The starting design was an 85-residue helical minibinder directed at a Pseudomonas integrating conjugative element protein of the PFL_4709 family. Every structure and outcome described here reflects how a prediction model saw the interface, and none came from an experiment.

Target sequence: MNIHPLLRLCSPAVLFACLSPCLAETWVITDSAHPVDVSADTRLIHLDRLDQLEVALFENLPPDPAQALAAFGEIMSAEVSANISRAHQDIVDAWSLGISRIPAVVVDRQYVVYGDPNLERALDRIGRFRSAAR

Starting design: MSKLEMYARFVVRIYRRQARESKSAEELFERMSEAIEQLDEMGIDLEELFDEVEEQLDEEERRRFAELKKKFRAYLERLRRRARR

Predicted structure:
């Protein structure tokens, strides 16, 4: 399995002086079996979340298919639909980056560390790599 | 995610559950025919729905579903002929 399919983005040295310094975009891509504690500014992707949402919806439906369809239509509120769509987009985003293993810590859609469940350690490794590449 | 993809995911789960409990393609059709009729009445493009469902099924499931699709098409044609009268 491919360990490091990386998307390389040019690191712009653009500072937005009005609000904050340049912020790295951090994603953690994992699943329920590989928990990673994340900070609030990290996008946490659980690849099994879509299936979990669908299983929960389906388990609460009547056994009769026609009755289940009617109940499904009533349950599919805008909020439920948005949650499912976000979970689906998470899978698409992970796949588009070529993520091959979990857990994965991804910075700026370009730098990846696989197999480290400690976010801070993974970020330190990425930071050191970026510094050495200059 | 489109409305079509959401209903396709629903149909896949219903199909799997009903297929486990059904002894024949005719029994499976009878269990699902009213739901398929309702999807048609909602204006969902059933041929696109069936294509999306089949993309989510494995090879064995897809073979069984192909037989069921023929029954659904015949059923819906009978209903459409009735409605024209």
């Amino acid at each position: 399995m491919n360990i490091h399919p990386l998307l390389r983005l040019c690191s712009p040295a653009v500072l937005f002086a009005c609000l904050s310094p340049c912020l790295a975009e951090t994603w953690v891509i994992t699943d329920s079996a590989h928990p990673v504690d994340v900070s609030a500014d990290t996008r946490l992707i659980h690849l099994d979340r879509l299936d979990q949402l669908e299983v929960a919806l389906f388990e609460n439906l009547p056994p009769d298919p026609a009755q289940a369809l009617a109940a499904f239509g009533e349950i599919m509120s805008a909020e439920v639909s948005a949650n499912i769509s976000r979970a689906h987009q998470d899978i698409v985003d992970a796949w588009s980056l070529g993520i091959s293993r979990i857990p994965a810590v991804v910075v700026d859609r370009q730098y990846v560390v696989y197999g480290d469940p400690n976010l801070e350690r993974a970020l330190d490794r990425i930071g050191r790599f970026r510094s050495a590449a200059r | 995610m489109s409305k079509l993809e959401m209903y396709a995911r629903f149909v896949v789960r219903i199909y799997r559950r009903q297929a486990r409990e059904s002894k024949s393609a005719e029994e499976l059709f009878e269990r699902m025919s009213e739901a398929i009729e309702q999807l048609d009445e909602m204006g969902i493009d059933l041929e696109e729905l069936f294509d999306e469902v089949e993309e989510q099924l494995d090879e064995e499931e897809r073979r069984r579903f192909a037989e069921l699709k023929k029954k659904f098409r015949a059923y819906l044609e009978r209903l459409r002929r009735r409605a024209r009268r």

The binder laid its first helix across a largely nonpolar surface, with Met6, Tyr7, Phe10 and Ile14 facing target residues that included Phe58, Leu61, Pro65, Leu69, Phe72 and Met76. Its Arg9 and Arg13 formed salt bridges with the target's Glu54, and its Met1 reached toward the target's His88. The second helix rested against the target's Pro65, Ala66 and Leu69.

## Step 1: Met1, Arg17 and Arg31

Binder residues Met1, Arg17 and Arg31 were each changed to Leu. Met1 had lain against the target's Ile84, Ser85 and His88, and Arg17 against Phe58, while Arg31 only grazed Pro65. The result was a poorer predicted binder and was dropped.

Leu1 hydrogen-bonded to Ser85 through the backbone but missed Ile84, Leu17 found no lasting partner, and Leu31 still only grazed Pro65. The binder's Arg9 and Arg13 also loosened their hold on the target's Glu54, which may have contributed.

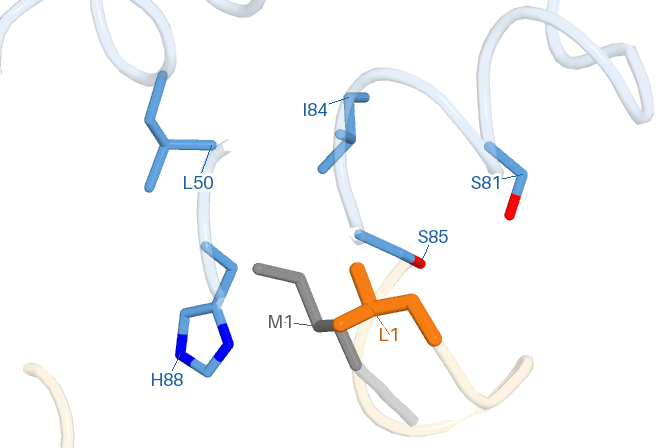
Met1 to Leu near target Ile84, Ser85 and His88, with the old side chain gray, the new one orange and target residues blue. In every panel, a dashed line is a polar contact in that particular model; the discussion ignores those that don't recur across predictions.

## Step 2: Leu79

Leu79, in the binder's fourth helix and out of steady contact with the target, became Phe. The modelled interface was essentially unchanged, and Leu stayed. The aromatic ring found no partner on the target either.

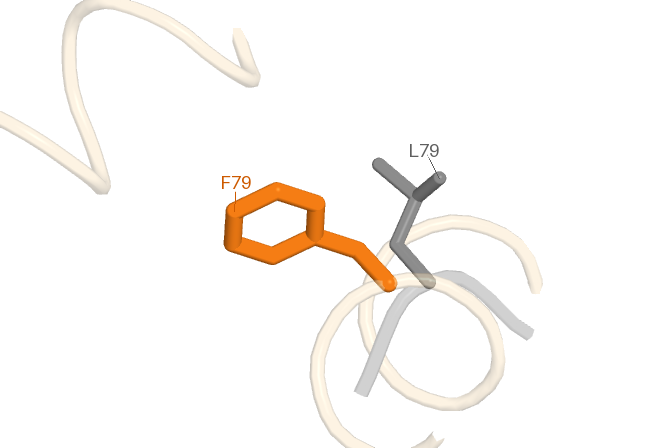
Leu79 to Phe, with no target residue close enough to draw.

## Step 3: Met6, Arg13 and Ala35

This step changed Met6 to Ile, Arg13 to His and Ala35 to Met. Met6 had touched the target's Met76 and Ser81, and Ala35 its Pro65. Arg13 had formed salt bridges with Asp51 and Glu54 and leaned on Val55 and Phe58. The modelled interface improved, and this became the working design.

Ile6 now met the target's Phe72 and Met76, while His13 kept only Phe58. The longer Met35 spanned Pro65 and Leu69, and the binder's Met42 also reached Leu69. Fuller nonpolar packing plausibly outweighed the lost salt bridges, although no single substitution could be credited.

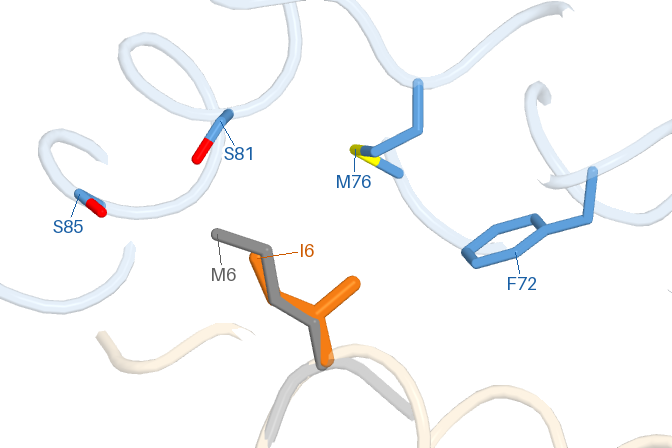
Met6 to Ile beside target Phe72, Met76, Ser81 and Ser85.

## Step 4: Glu21

Glu21, a first-helix residue with no regular target contact, was replaced by Ile. The substitution was predicted to be neutral and was not kept. Ile21 also stayed clear of the target, so its hydrophobic surface apparently had nothing there to cover.

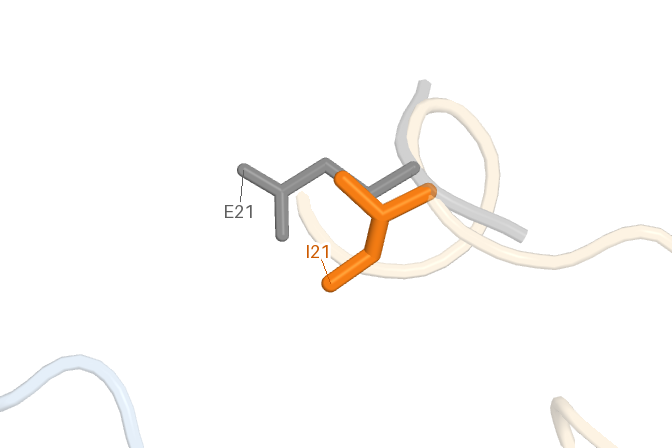
Glu21 to Ile, with no target residue within drawing range.

## Step 5: Tyr7, Arg31 and Glu34

The substitutions were Tyr7 to Glu, Arg31 to Lys and Glu34 to Asn. Tyr7 had rested on the target's Leu69 and Phe72, Arg31 had brushed Pro65, and Glu34 had touched Ala66. The set was predicted to be tolerated, but it was not adopted.

Glu7 left the interface, while Lys31 and Asn34 only skimmed their neighbours. The backbone hydrogen bond from Met1 to the target's Ser85 disappeared, as did Met42's contact with Leu69. Tyr7 thus seemed more dispensable than its contacts had suggested.

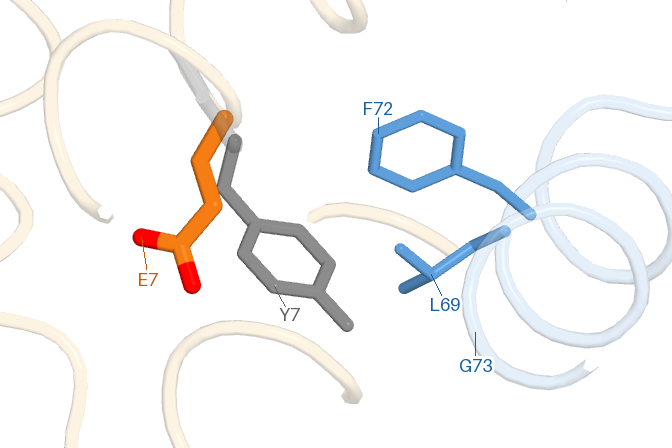
Tyr7 to Glu near target Leu69, Phe72 and Gly73.

## Step 6: Tyr7, Arg9 and Arg17

Here Tyr7 went to Arg, Arg9 to Gln and Arg17 to Ala. Tyr7 had covered the target's Leu69 and Phe72, and Arg9 had paired with Glu54. In the working design, Arg17 lay against the target's Pro63 and hydrogen-bonded to the backbone of Pro62 and Pro63. The combination was predicted to be damaging and was discarded.

Arg7 and Ala17 held no stable contacts, and Met42 again slipped off Leu69. Gln9 touched Phe58 and hydrogen-bonded to Glu54, but a neutral amide cannot form a salt bridge. That loss was a plausible cause, though it was not tested alone.

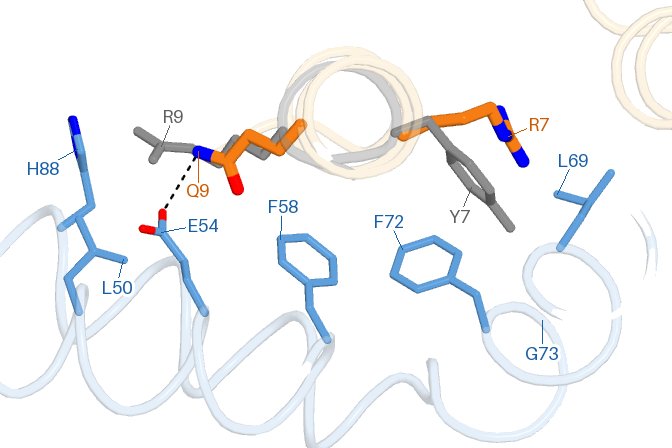
Arg9 to Gln and Tyr7 to Arg, with target residues including Glu54, Phe58, Leu69 and Phe72.

## Step 7: Glu34

Glu34, which sat against the target's Ala66 from the second helix, was shortened to Asp. Predicted binding held level, and Glu was retained. Asp34 kept the charge but scarcely reached Ala66, suggesting that this contact contributed little.

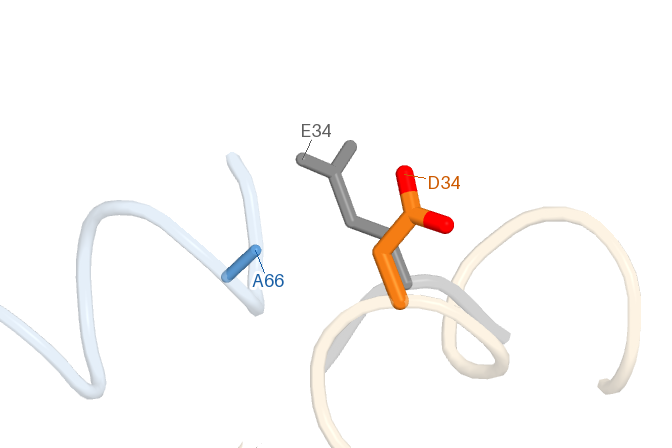
Glu34 to Asp next to target Ala66.

## Step 8: Phe10, Arg17 and Arg31

Phe10 became Ile, Arg17 became Ala and Arg31 became Phe. Phe10 had nestled among the target's Phe58, Leu61, Ala68, Leu69 and Phe72. Arg17 had bonded to the Pro62 and Pro63 backbone, and Arg31 had grazed Pro65. The modelled interface deteriorated sharply, and the variant was set aside.

Ile10 reached only Phe58 and Phe72, and Ala17 lost contact. Phe31 settled on Pro65, but the binder's Gln18 lost both that residue and its hydrogen bond to the Pro63 backbone, and Met42 left Leu69. Although hydrophobic, Ile was probably too small and the wrong shape to replace a broad ring.

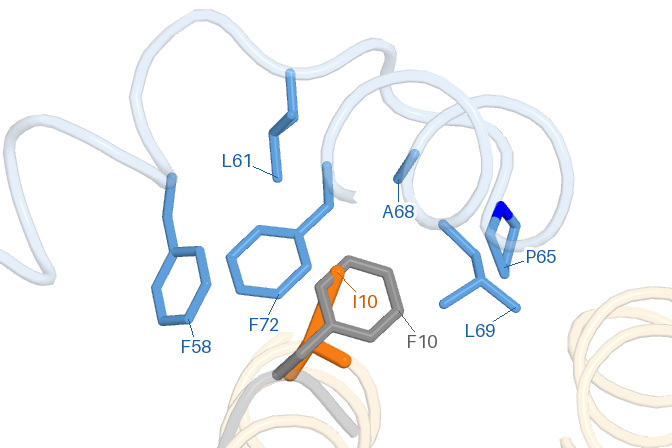
Phe10 to Ile among target Phe58, Leu61, Ala68, Leu69 and Phe72.

## Step 9: Phe10, Arg17 and Met32

This step took Phe10 to His, Arg17 to Gly and Met32 to Glu. Phe10 had filled the target's nonpolar hollow, Arg17 had held its Pro62 and Pro63 loop, and Met32 had made glancing contact with Pro65. A far poorer predicted binder resulted, and the working design stood.

His10 kept Ala68, Leu69 and Phe72 but missed Phe58 and Leu61. Gly17 made no lasting contact, Glu32 moved onto Pro65, and Met42 lost Leu69. A smaller, polar ring likely suited the hollow badly, and glycine may also have destabilized the first helix.

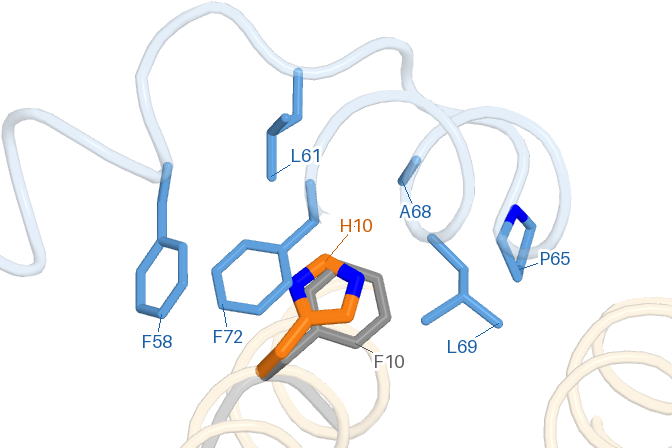
Phe10 to His, surrounded by target Phe58, Leu61, Ala68, Leu69 and Phe72.

## Step 10: Phe10

Phe10, seated between the target's Phe58, Leu61, Ala68, Leu69 and Phe72, was changed to Lys on its own. This was predicted to be damaging, so Phe stayed.

Lys10 lay along Phe58, Leu61 and Phe72 but missed Ala68 and Leu69. The binder's Arg9 picked up Phe58 and Ile14 picked up Ala68, while Met1 lost Ile84 and Arg17 lost its hydrogen bonds to the target loop. A thin, charged chain was presumably a poor filler for a nonpolar hollow, and this time the loss could be traced to position 10.

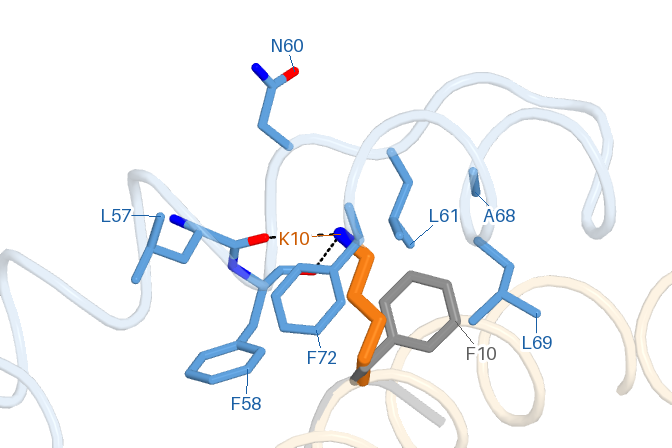
Phe10 to Lys, with target residues including Phe58, Leu61, Ala68, Leu69 and Phe72.

## Step 11: Met1

Met1, which touched the target's Ile84 and His88 and made a backbone hydrogen bond to Ser85, was changed to Leu. The prediction showed no real difference, and Met remained. Leu1 reproduced all these contacts, as a nonpolar side chain of similar size might. This substitution alone was therefore unlikely to explain the decline in step 1.

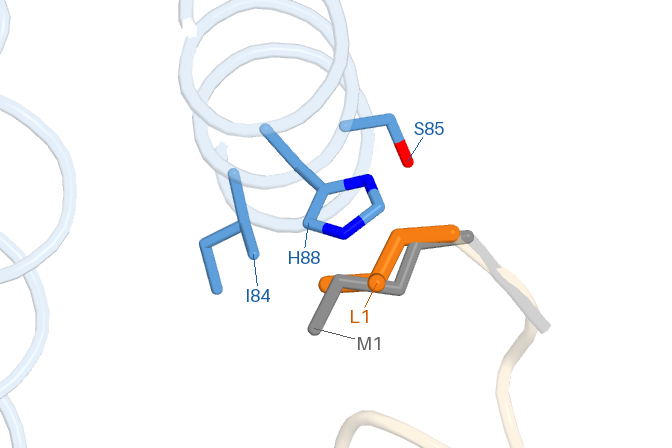
Met1 to Leu alongside target Ile84, Ser85 and His88.

## Step 12: Leu4

Leu4, early in the first helix and without a steady target partner, was trimmed to Ala. The variant was a better predicted binder and became the working design.

Ala4 did not engage the target either, but the binder's Arg9 gained a contact with the target's Leu50. A smaller, helix-favoring residue may have let the helix settle differently, though the contacts offered no direct explanation.

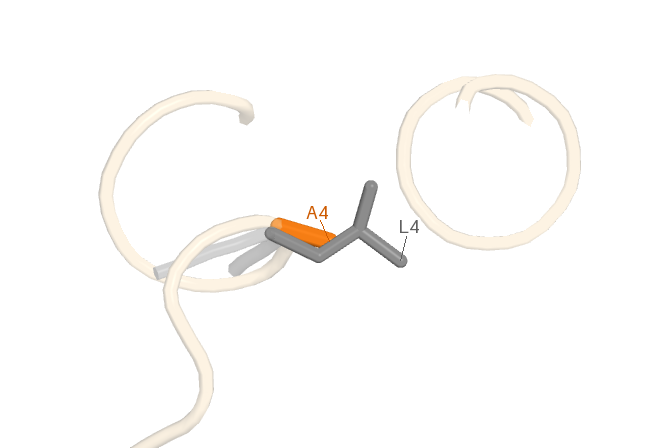
Leu4 to Ala, with no target residue near enough to show.

## Step 13: Leu39

Leu39, resting on the target's Leu69 from the second helix, was exchanged for Ile. The exchange was predicted to be tolerated but brought no gain, so Leu was kept. Ile39 made the same contact, suggesting that either branching pattern could cover this spot.

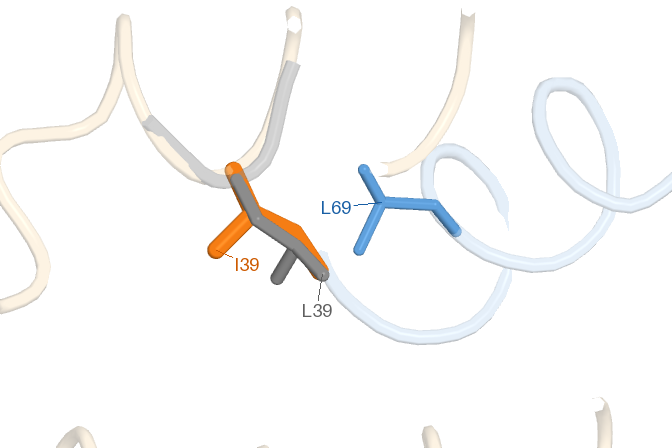
Leu39 to Ile against target Leu69.

## Step 14: Met1, Arg9 and Glu34

Met1 was changed to Ile, Arg9 to Ala and Glu34 to Asp. Met1 had engaged the target's Ile84, Ser85 and His88, and Glu34 its Ala66. Arg9 had lain against Leu50 and formed a salt bridge with Glu54. The modelled interface deteriorated, and none of these was carried forward.

Ile1 lost Ile84 and the hydrogen bond to Ser85, Ala9 only brushed Glu54 and Phe58, and Asp34 hardly met Ala66. Since Asp34 had been neutral in step 7, suspicion fell on the other substitutions. The missing salt bridge echoed step 6, but Ile1 may have shared the blame.

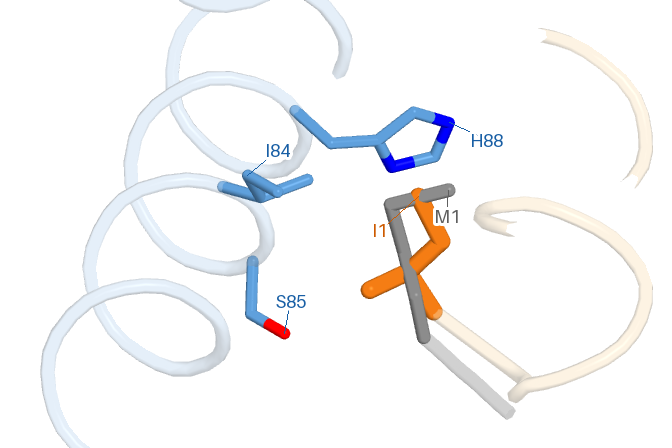
Met1 to Ile near target Ile84, Ser85 and His88.

## Step 15: Arg17

Arg17, which lay on the target's Pro63 and hydrogen-bonded to the Pro62 and Pro63 backbone, became Val. Predicted binding stayed about the same, and Arg was retained.

Val17 had no persistent contact, and the binder's Ile6 shifted from the target's Phe72 to Ser81. The loop hydrogen bonds thus appeared expendable, so their loss was probably not the main problem in steps 6, 8, 9 and 10.

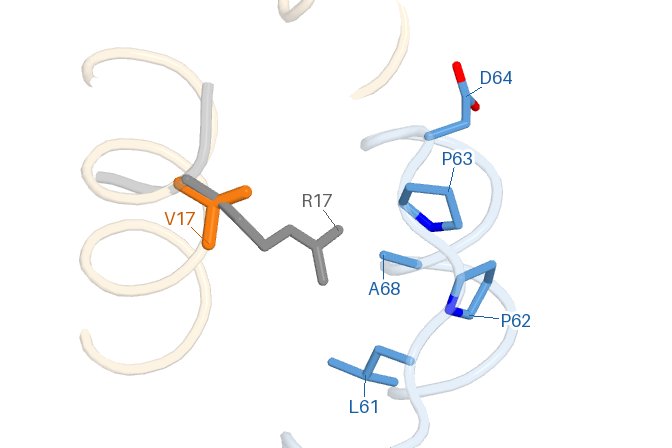
Arg17 to Val beside the target loop from Leu61 to Asp64 and Ala68.

## Step 16: Arg20, Gln38 and Phe72

The binder's Arg20 went to Lys, its Gln38 to Gly and its own Phe72, in the fourth helix, to Leu. Only Gln38 had been touching the target, lightly, at Ala66 and Leu69. The modelled interface neither improved nor deteriorated, and the set was passed over.

Gly38 just brushed Leu69, and Lys20 and Leu72 stayed away. The binder's Ile6 again traded the target's Phe72 for Ser81, and Arg17 no longer rested on Pro63. The substituted positions were probably too peripheral to matter much.

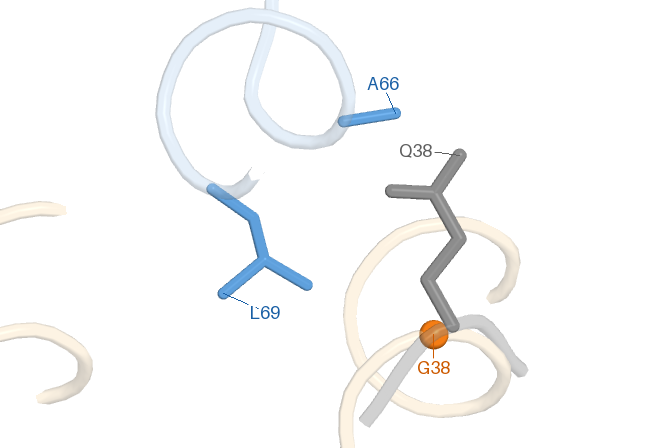
Gln38 to Gly near target Ala66 and Leu69.

## Step 17: Phe29

Phe29, in the second helix and lacking any sustained target contact, was cut back to Ala. This was predicted to be tolerated without benefit, and Phe stayed. Ala29 also remained off the interface, which likely explained the small effect, while Ile6 once more moved from the target's Phe72 to Ser81.

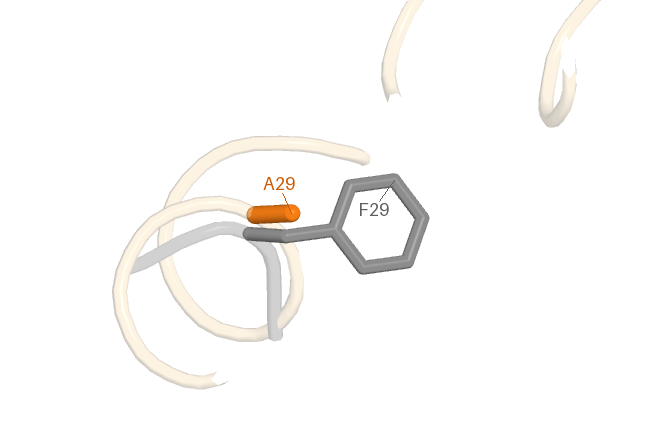
Phe29 to Ala, with no target residue close enough to appear.

## What the target wanted

The best design came from step 12 and carried Leu4 to Ala, Met6 to Ile, Arg13 to His and Ala35 to Met. It was a far better predicted binder than the start, with a confidently modelled interface.

Final design: MSKAEIYARFVVHIYRRQARESKSAEELFERMSEMIEQLDEMGIDLEELFDEVEEQLDEEERRRFAELKKKFRAYLERLRRRARR

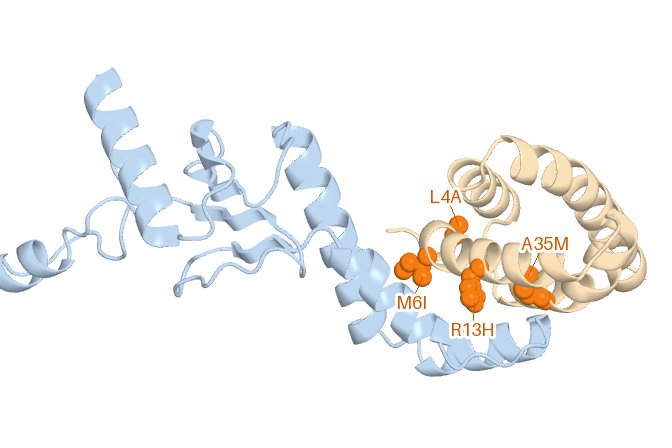
The whole final complex, with the target pale blue, the binder pale orange and side chains that differ from the start as orange spheres.

Above all, the predictions favored a large, nonpolar aromatic ring at binder position 10, among the target's Phe58, Leu61, Ala68, Leu69 and Phe72. Around it they favored hydrophobic cover: Ile6 on the target's Phe72, Met76 and Ile84, and Met35 on Pro65 and Leu69, which arrived together with His13 on Phe58. Met or Leu served at position 1, and Leu or Ile at position 39. Small Ala was preferred to Leu at position 4, for unclear reasons.

Among the polar contacts, Arg9's salt bridge to the target's Glu54 looked most worth keeping, although Arg9 was never changed alone. The contacts of binder residues Tyr7, Arg17 and Glu34 could be lost or weakened at little predicted cost. The predictions argued against smaller, polar or charged residues at position 10 and, less firmly, against removing the charge at position 9. They gave no reward for added hydrophobic bulk at positions 21 and 79, which did not reach the target.